# Side chains at the interface between a minibinder and a GntR-type protein

The target was an HTH GntR-type domain-containing protein from Roseobacteraceae, and the sequence used may represent just one domain.

Target sequence: MSRVKSKDITQSLRARIAEAEWGADQKLPNERELAQEYGVARNTVRRAISELSEQGILTRHVGRSTVINETAVLGSNDLSDIIRSLNEISPFDIMNMRLIIEPQAAASAATMGSDSELEAMEEIHQQSIEMEDREKFETLDMAFHEAIFAATRNELLRNLNEISVIVRRRATVAAIRKNGFSEARRIESIAQHRSILDALKARNPEAAAEAMKLHLAVRSRNIFGGDTPDHMPIGQVL

Starting binder, 71 residues: MRRRRRELLRALIEAKRRLRRAARTASSLEEYEEAFEIFIRRYEEYIGEEIDDTVFEILKIIFRIIFRLMR

Backbone model:
Amino acid sequence: MSRVKSKDITQSLRARIAEAEWGADQKLPNERELAQEYGVARNTVRRAISELSEQGILTRHVGRSTVINETAVLGSNDLSDIIRSLNEISPFDIMNMRLIIEPQAAASAATMGSDSELEAMEEIHQQSIEMEDREKFETLDMAFHEAIFAATRNELLRNLNEISVIVRRRATVAAIRKNGFSEARRIESIAQHRSILDALKARNPEAAAEAMKLHLAVRSRNIFGGDTPDHMPIGQVL
Amino acid sequence: MRRRRRELLRALIEAKRRLRRAARTASSLEEYEEAFEIFIRRYEEYIGEEIDDTVFEILKIIFRIIFRLMR
């Protein structure tokens, strides 16, 4: 077994600090206490503390406790980065995710969905035929897709779709207020949902995936007005 | 560090610790989600601004996934 090096202690202390082991007091145990805990010489601990101080994680004071800096205790840069990333999710990002995931969810639903689940999808589809209110129509559209995800029996897929729905609801409200929804696009969606549902009822995974892919490609064109190819890789969008 | 900012930091650290414990030990999703909401409220107080409602809802789903993975 090799000797414990100061880099090993640095990594250990960093992990313990990230777990907020020393809490809101932000006071690190002294070098003697840490040396005893790790079973090493005090100078080895001192080197680890110096390294963490150079990285801005600790602040040393002559004759006082070493202080753990706020940013290191909270990991607040990580949470702030996550929140900023979530604020940056666009309708385009959501459509890309849908194009990757939903055709395969439809394929899985064709195999895994019960007859009663397929009939529930049919009922949602029938309600959408008569639904001329734009916001209510979009709610039924989201319910149709959610029913397909539920039929996959995959809780993670359902949660990912739920994120999509949250973002789409905000975008749908804005689009209705700004540009409105067309009757032609509503009729297109109804016909495309029929094709998906027929493939699901036929228990044909490949046909279900293809029908969903075509539906989402048309939806993407309608939303973005672009010439996005059906097979365009995610990283080429912009 | 200011006395008010230190009090907010203490509350935020405690809420973070409770949330991490709840991920492993909560008896229900509802208990875990309560810890999450407290954590976010303490974070908002600490940074001095509210998180966007859409971001809050997405974060809630992410933490629900974490809860289920930790079980």

The site was largely helical. Target Leu79, Ile82, Ile83, Leu86, Ile163 and Ile166 offered nonpolar surface, while Glu70, Asp78, Glu155 and Glu162 supplied negative charge. All structures and outcomes here came from computation, not from an assay.

Each round applied several replacements to the baseline, the best binder up to that point. Residues belong to the binder unless identified as the target's.

## Helix 3 and its neighbors

In round 1, K16S/E57V/I65L was predicted to bind less strongly and was discarded. In the baseline, Lys16 hydrogen-bonded to the backbone of target Leu74, Glu57 lay against target Ile166, and Ile65 met target Leu156 and Asn159. Serine may have been too short to replace lysine, but the variant could not be placed reliably enough to tell.

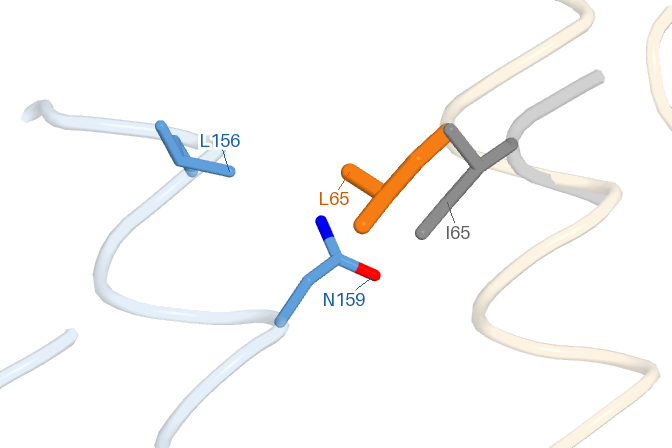
I65L is shown beside target Leu156 and Asn159, with the old side chain gray, the new one orange and the target's residues blue. In every panel, a dashed line is a polar contact in that particular model; the description keeps to bonds found in a majority of the models.

With Y43L/E57D/R64Q in round 2, predicted engagement faded, and the baseline stood. The replacements removed the helix 2 ring resting on target Leu79 and Ile83, shortened the side chain beside target Ile166, and took away the charge paired with target Glu162. Any of these could have mattered, as the model again found no dependable arrangement.

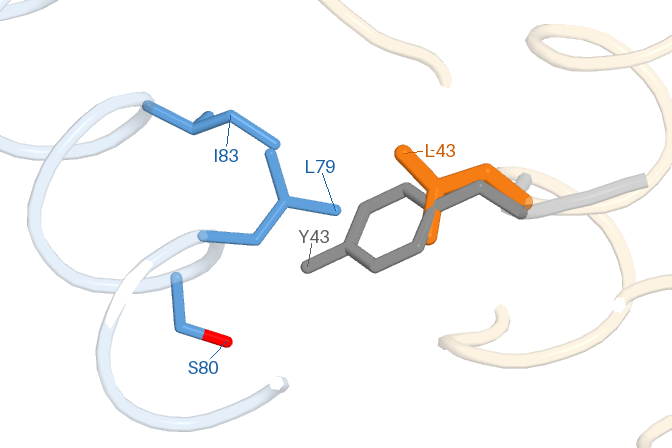
Y43L is shown with target Leu79, Ser80 and Ile83.

Round 3 set L12Y/F39Y/I61A against the baseline, and the variant was predicted to bind tighter. Tyr12, in helix 1, kept leucine's contact with target Leu74 and added a hydrogen bond to target Asp78, a plausible source of the gain. Tyr39 stayed on target Leu79. Ala61 retained only target Glu162 among isoleucine's partners, while Ile58 picked up target Ile166. All three replacements were carried forward.

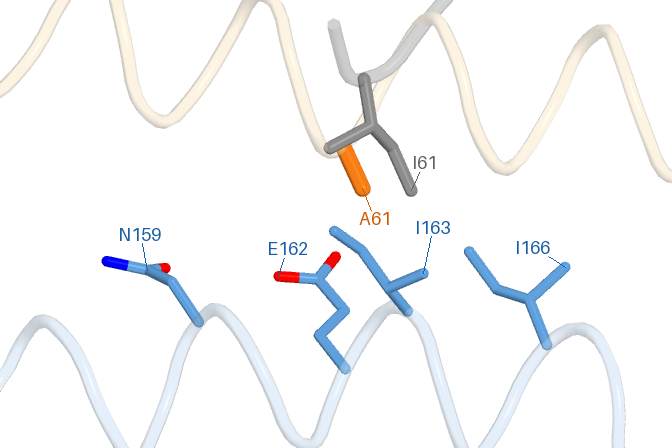
I61A is shown with target Asn159, Glu162, Ile163 and Ile166.

When K16R/I58L/I62Y was made in round 4, computed binding was better, giving a new baseline. Arg16 preserved lysine's salt bridge to target Asp78 and also hydrogen-bonded to the backbone of target Val73 and Leu74, as its several donor groups allow. Leu58 kept target Leu86 and Ile166 but lost Val167. Tyr62 extended its predecessor's contact with target Leu86 to Ile82, and Ile40 and Phe63 settled against target Leu79. Fuller coverage of this nonpolar surface may have helped.

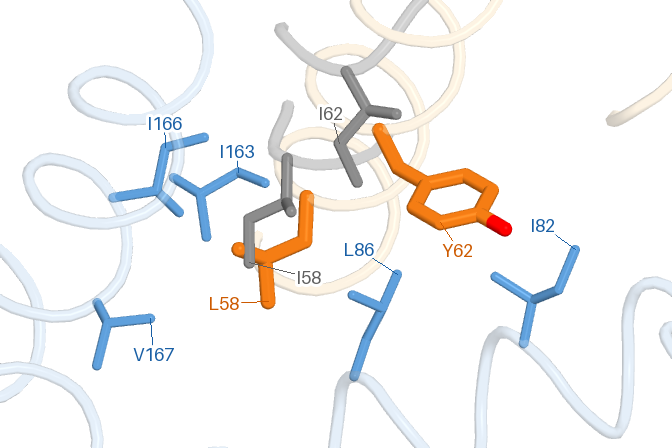
I58L and I62Y are shown with target Ile82, Leu86, Ile163, Ile166 and Val167.

## Around target Leu79

Carrying R3E/Y43H in round 5, the binder was expected to bind less strongly, so neither replacement was kept. Position 3 had no lasting target contact in either form. Tyr43 had spanned target Leu79, Ser80 and Ile83, whereas His43 met Leu79 and hydrogen-bonded to Ser80 but no longer covered Ile83. The smaller, more polar ring was the likelier cause.

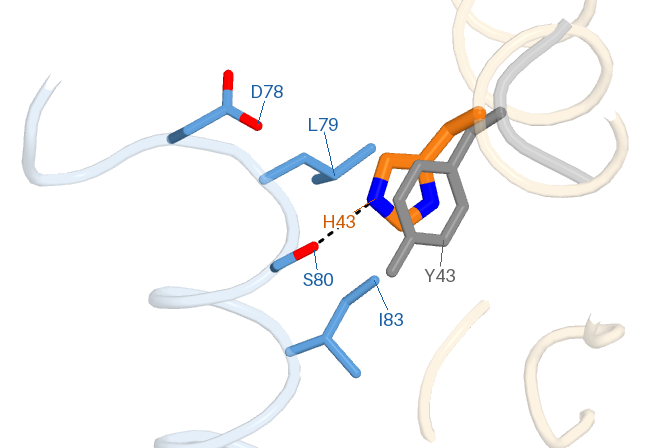
Y43H is shown with target Asp78, Leu79, Ser80 and Ile83.

The modelled engagement of R6M/R17Y/Y39F declined in round 6, and it was set aside. Met6, like the arginine before it, only grazed the target. Tyr17 turned a glancing contact with target Glu19 into packing, and Phe39 met target Leu79 just as tyrosine had. These contacts did not explain the loss, although removing two arginines near an acidic surface might have contributed.

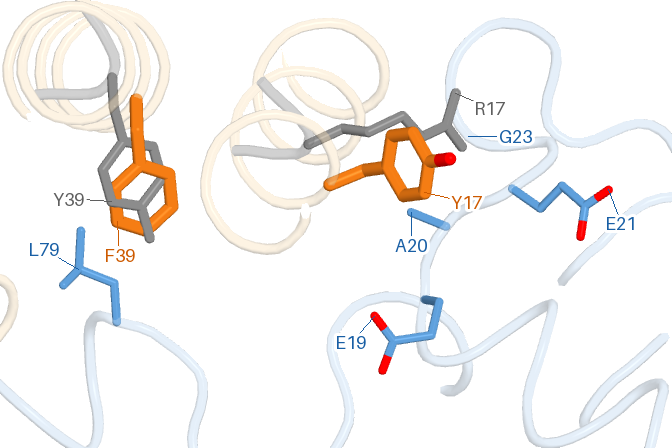
R17Y and Y39F are shown with target Glu19, Ala20, Glu21 and Leu79.

Compared with the baseline, R5Y/Y43D/R68K in round 7 was predicted to bind far more weakly and was rejected. Arg5 had formed a salt bridge with target Glu70, while Arg68 had only brushed the target. No trustworthy complex emerged, but losing that bridge and putting aspartate against target Leu79 and Ile83 were both likely to be costly.

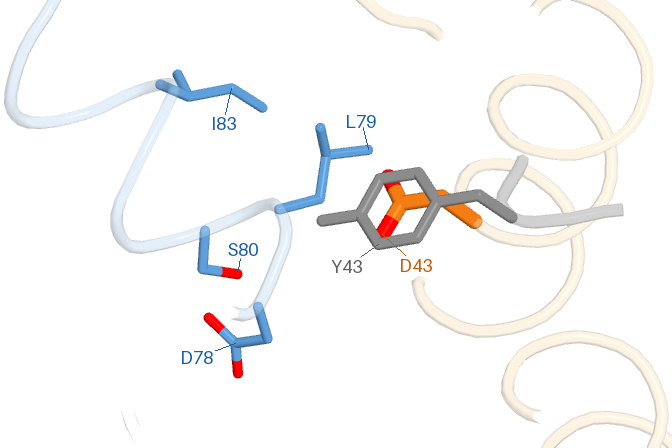
Y43D is shown with target Asp78, Leu79, Ser80 and Ile83.

After L59M/I65M in round 8, predicted binding was much poorer, leaving the baseline in place. Met59 kept leucine's partners, target Leu79, Ile83 and Leu86. Met65, however, held only target Asn159, losing Leu156, Leu160 and Ile163. The flexible, unbranched chain apparently fitted this patch less well than isoleucine.

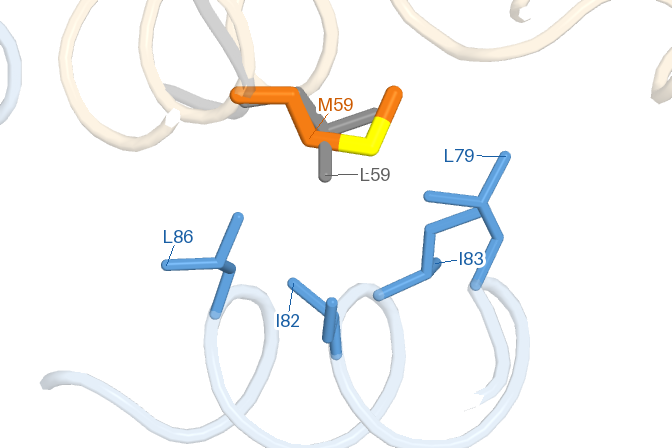
L59M is shown with target Leu79, Ile82, Ile83 and Leu86.

Edited by I40V/L59N/R68E in round 9, the binder was expected to bind far less strongly and was dropped. Its position on the target was uncertain. Valine shortened a side chain that had reached target Leu79, asparagine put an amide where leucine had met three nonpolar residues, and glutamate brought like charge near target Glu155. Each was a plausible liability.

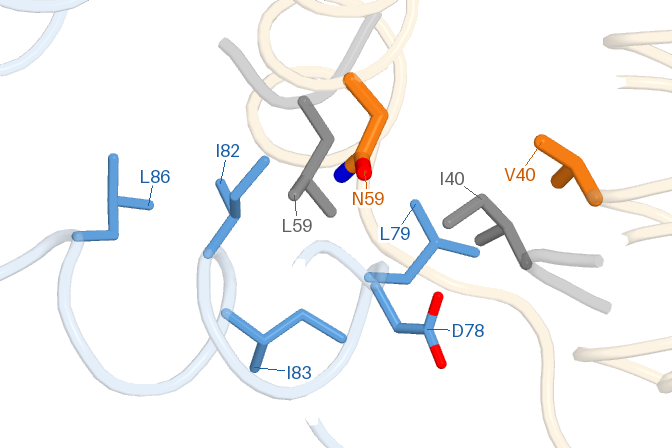
L59N and I40V are shown with target Leu79, Ile82, Ile83 and Leu86.

## The target Glu70 edge and the Leu86 patch

For L9F/Y46Q/D52K in round 10, computed engagement fell sharply, and the baseline was retained. Leu9 had lain against target Glu70, whereas Phe9 met target Leu74. Gln46 lost tyrosine's hydrogen bond to target Glu70, perhaps for lack of reach. Lys52 gave up a faint contact with target Arg170, and neighboring Ile51 left target Ile83.

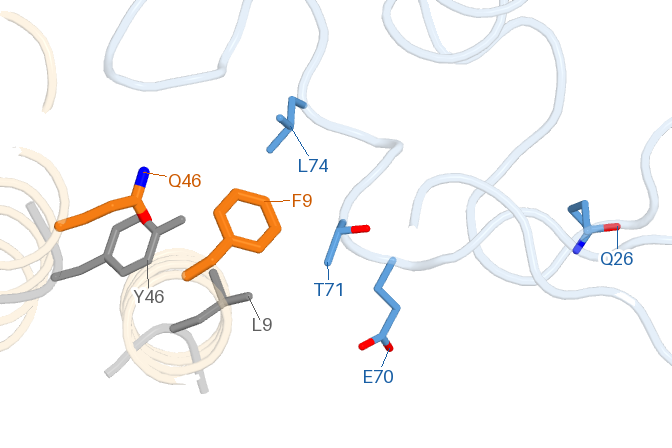
L9F and Y46Q are shown with target Gln26, Glu70, Thr71 and Leu74.

In round 11, I13Q/L58M/R64Q was predicted to be a far weaker binder than the baseline and was not adopted. Met58 kept target Leu86 and Ile166. Gln13 lost isoleucine's packing on target Val73, Gln64 lost the salt bridge to target Glu162, and Arg16 parted from target Asp78. The contacts therefore pointed more toward the glutamines than the methionine.

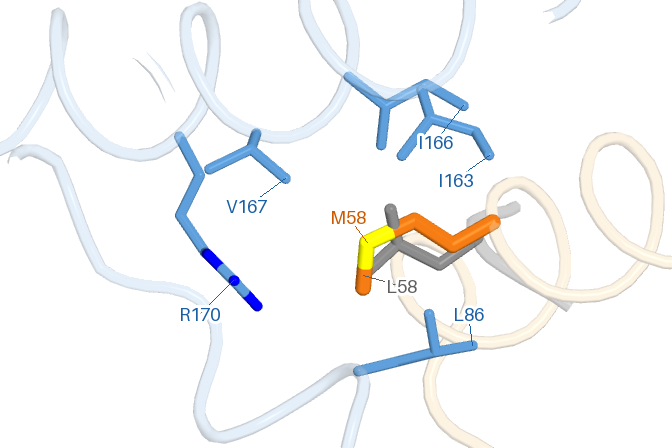
L58M is shown with target Leu86, Ile163, Ile166 and Val167.

With L9R/L58K in round 12, modelled binding was much poorer, and the pair was discarded. Arg9 turned leucine's contact with target Glu70 into a salt bridge, but Arg5 lost its own, and Ile13 left target Val73. Lys58 still lay on target Leu86 and Ile166 and added a hydrogen bond to the Leu86 backbone. That bond may not have repaid the cost of placing a charge in nonpolar surroundings.

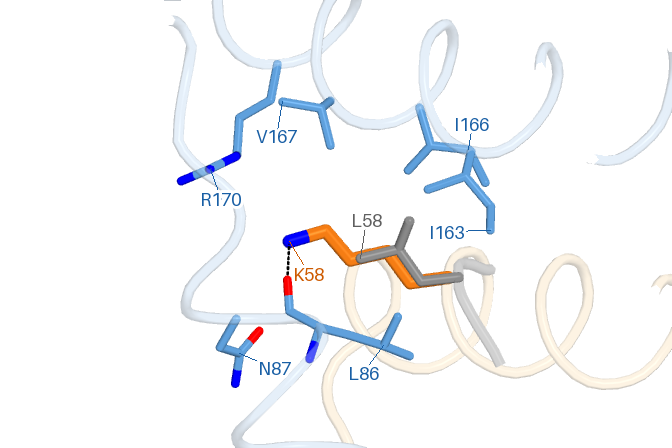
L58K is shown with target Leu86, Asn87, Ile163, Ile166 and Arg170.

Given I13L/V55M in round 13, the binder was predicted to bind more strongly and became the baseline. Leu13 kept the contact with target Val73, while Arg6 and Leu9 came to rest on target Ala24. At the start of helix 3, valine had reached only target Ile83, but the longer Met55 also covered Leu86 and Asn87. This reach offered a reasonable explanation, though neither replacement was tried alone.

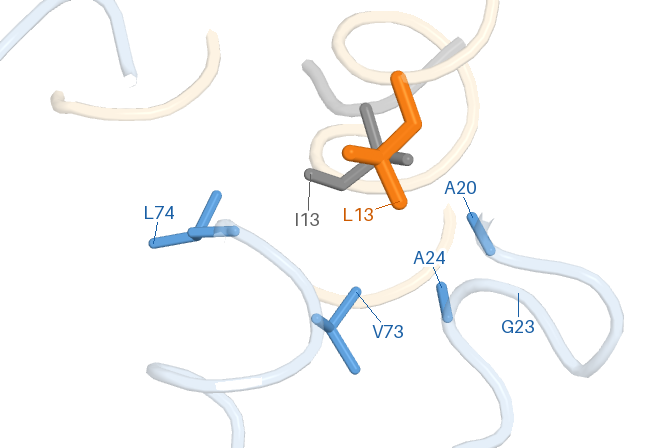
I13L is shown with target Ala20, Ala24, Val73 and Leu74.

## Aromatic side chains and the end of helix 3

The predicted engagement of Y12W/Y46Q/R68N dropped steeply in round 14, and the baseline held. Trp12 met target Asn77, giving up tyrosine's packing on target Leu74 and hydrogen bond to Asp78. Gln46 again failed to bond to target Glu70. Arg68 had by now formed a salt bridge with target Glu155 and a hydrogen bond to Asn159, both of which Asn68 merely skimmed. Losing these polar links together probably contributed.

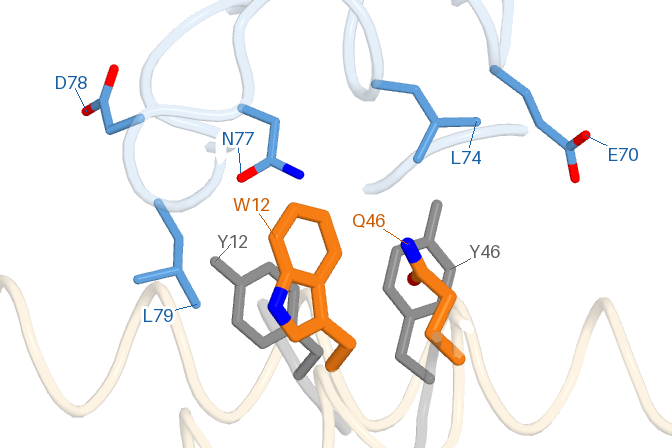
Y12W and Y46Q are shown with target Glu70, Leu74, Asn77 and Asp78.

In round 15, Y43W/L58I/R68L and the baseline were predicted to bind about the same, so the baseline remained. Trp43 covered target Leu79, Ser80 and Ile83 as tyrosine had, adding a hydrogen bond to Ser80. Ile58 kept target Ile166 and exchanged Ile163 for Leu86 and Val167. Leu68 lost arginine's polar bonds but still touched target Glu155. Either those bonds were dispensable or the other replacements compensated.

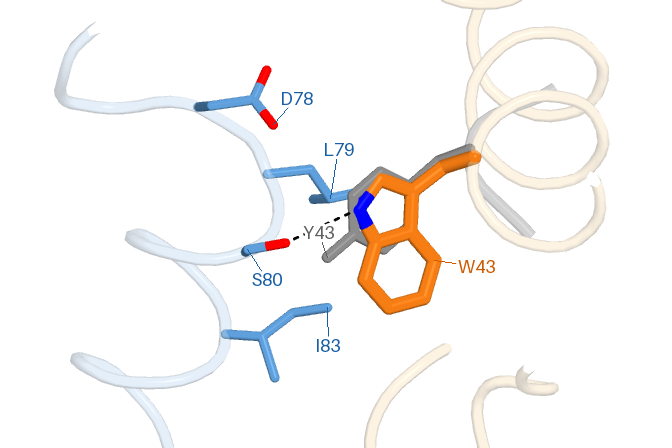
Y43W is shown with target Leu79, Ser80 and Ile83.

## What the site favored

The best design came from round 13 and carried L12Y/I13L/K16R/F39Y/V55M/I58L/I61A/I62Y. It was predicted to bind far better than the starting binder, with a confidently modelled interface.

Final sequence: MRRRRRELLRAYLEARRRLRRAARTASSLEEYEEAFEIYIRRYEEYIGEEIDDTMFELLKAYFRIIFRLMR

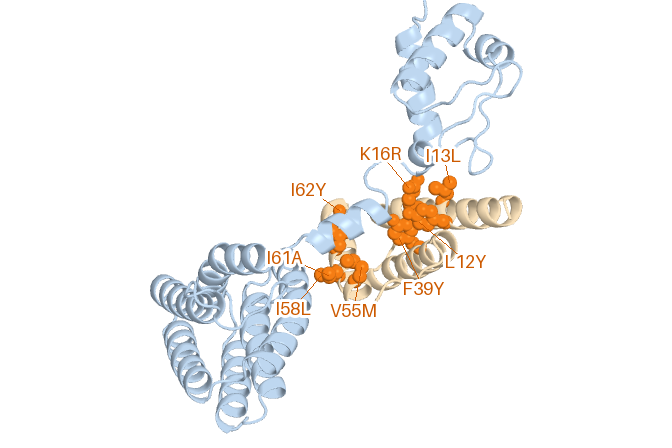
The final complex is shown with the target pale blue, the binder pale orange and the side chains that differ from the start as orange spheres.

Because replacements came in groups, the preferences at individual positions remained inferences. The predictions favored broad nonpolar coverage of target Leu79, Ile82, Ile83 and Leu86, supplied by a large aromatic ring at binder position 43, Met55, Leu59, Tyr62 and Phe63. They also favored leucine or isoleucine at 58 against target Ile166, Ile65 against target Leu156 and Leu160, and an aliphatic residue at 13 against target Val73. Alanine sufficed at 61.

Around these contacts, the predictions favored long side chains able to bond to the target's acids: Arg5 and Tyr46 for target Glu70, Tyr12 and Arg16 for target Asp78, and Arg64 for target Glu162. The need for Arg68 was less clear. They disfavored variants with smaller side chains at 43, methionine at 65, polar or charged groups at 13, 58 or 59, or glutamine in place of Tyr46 or Arg64.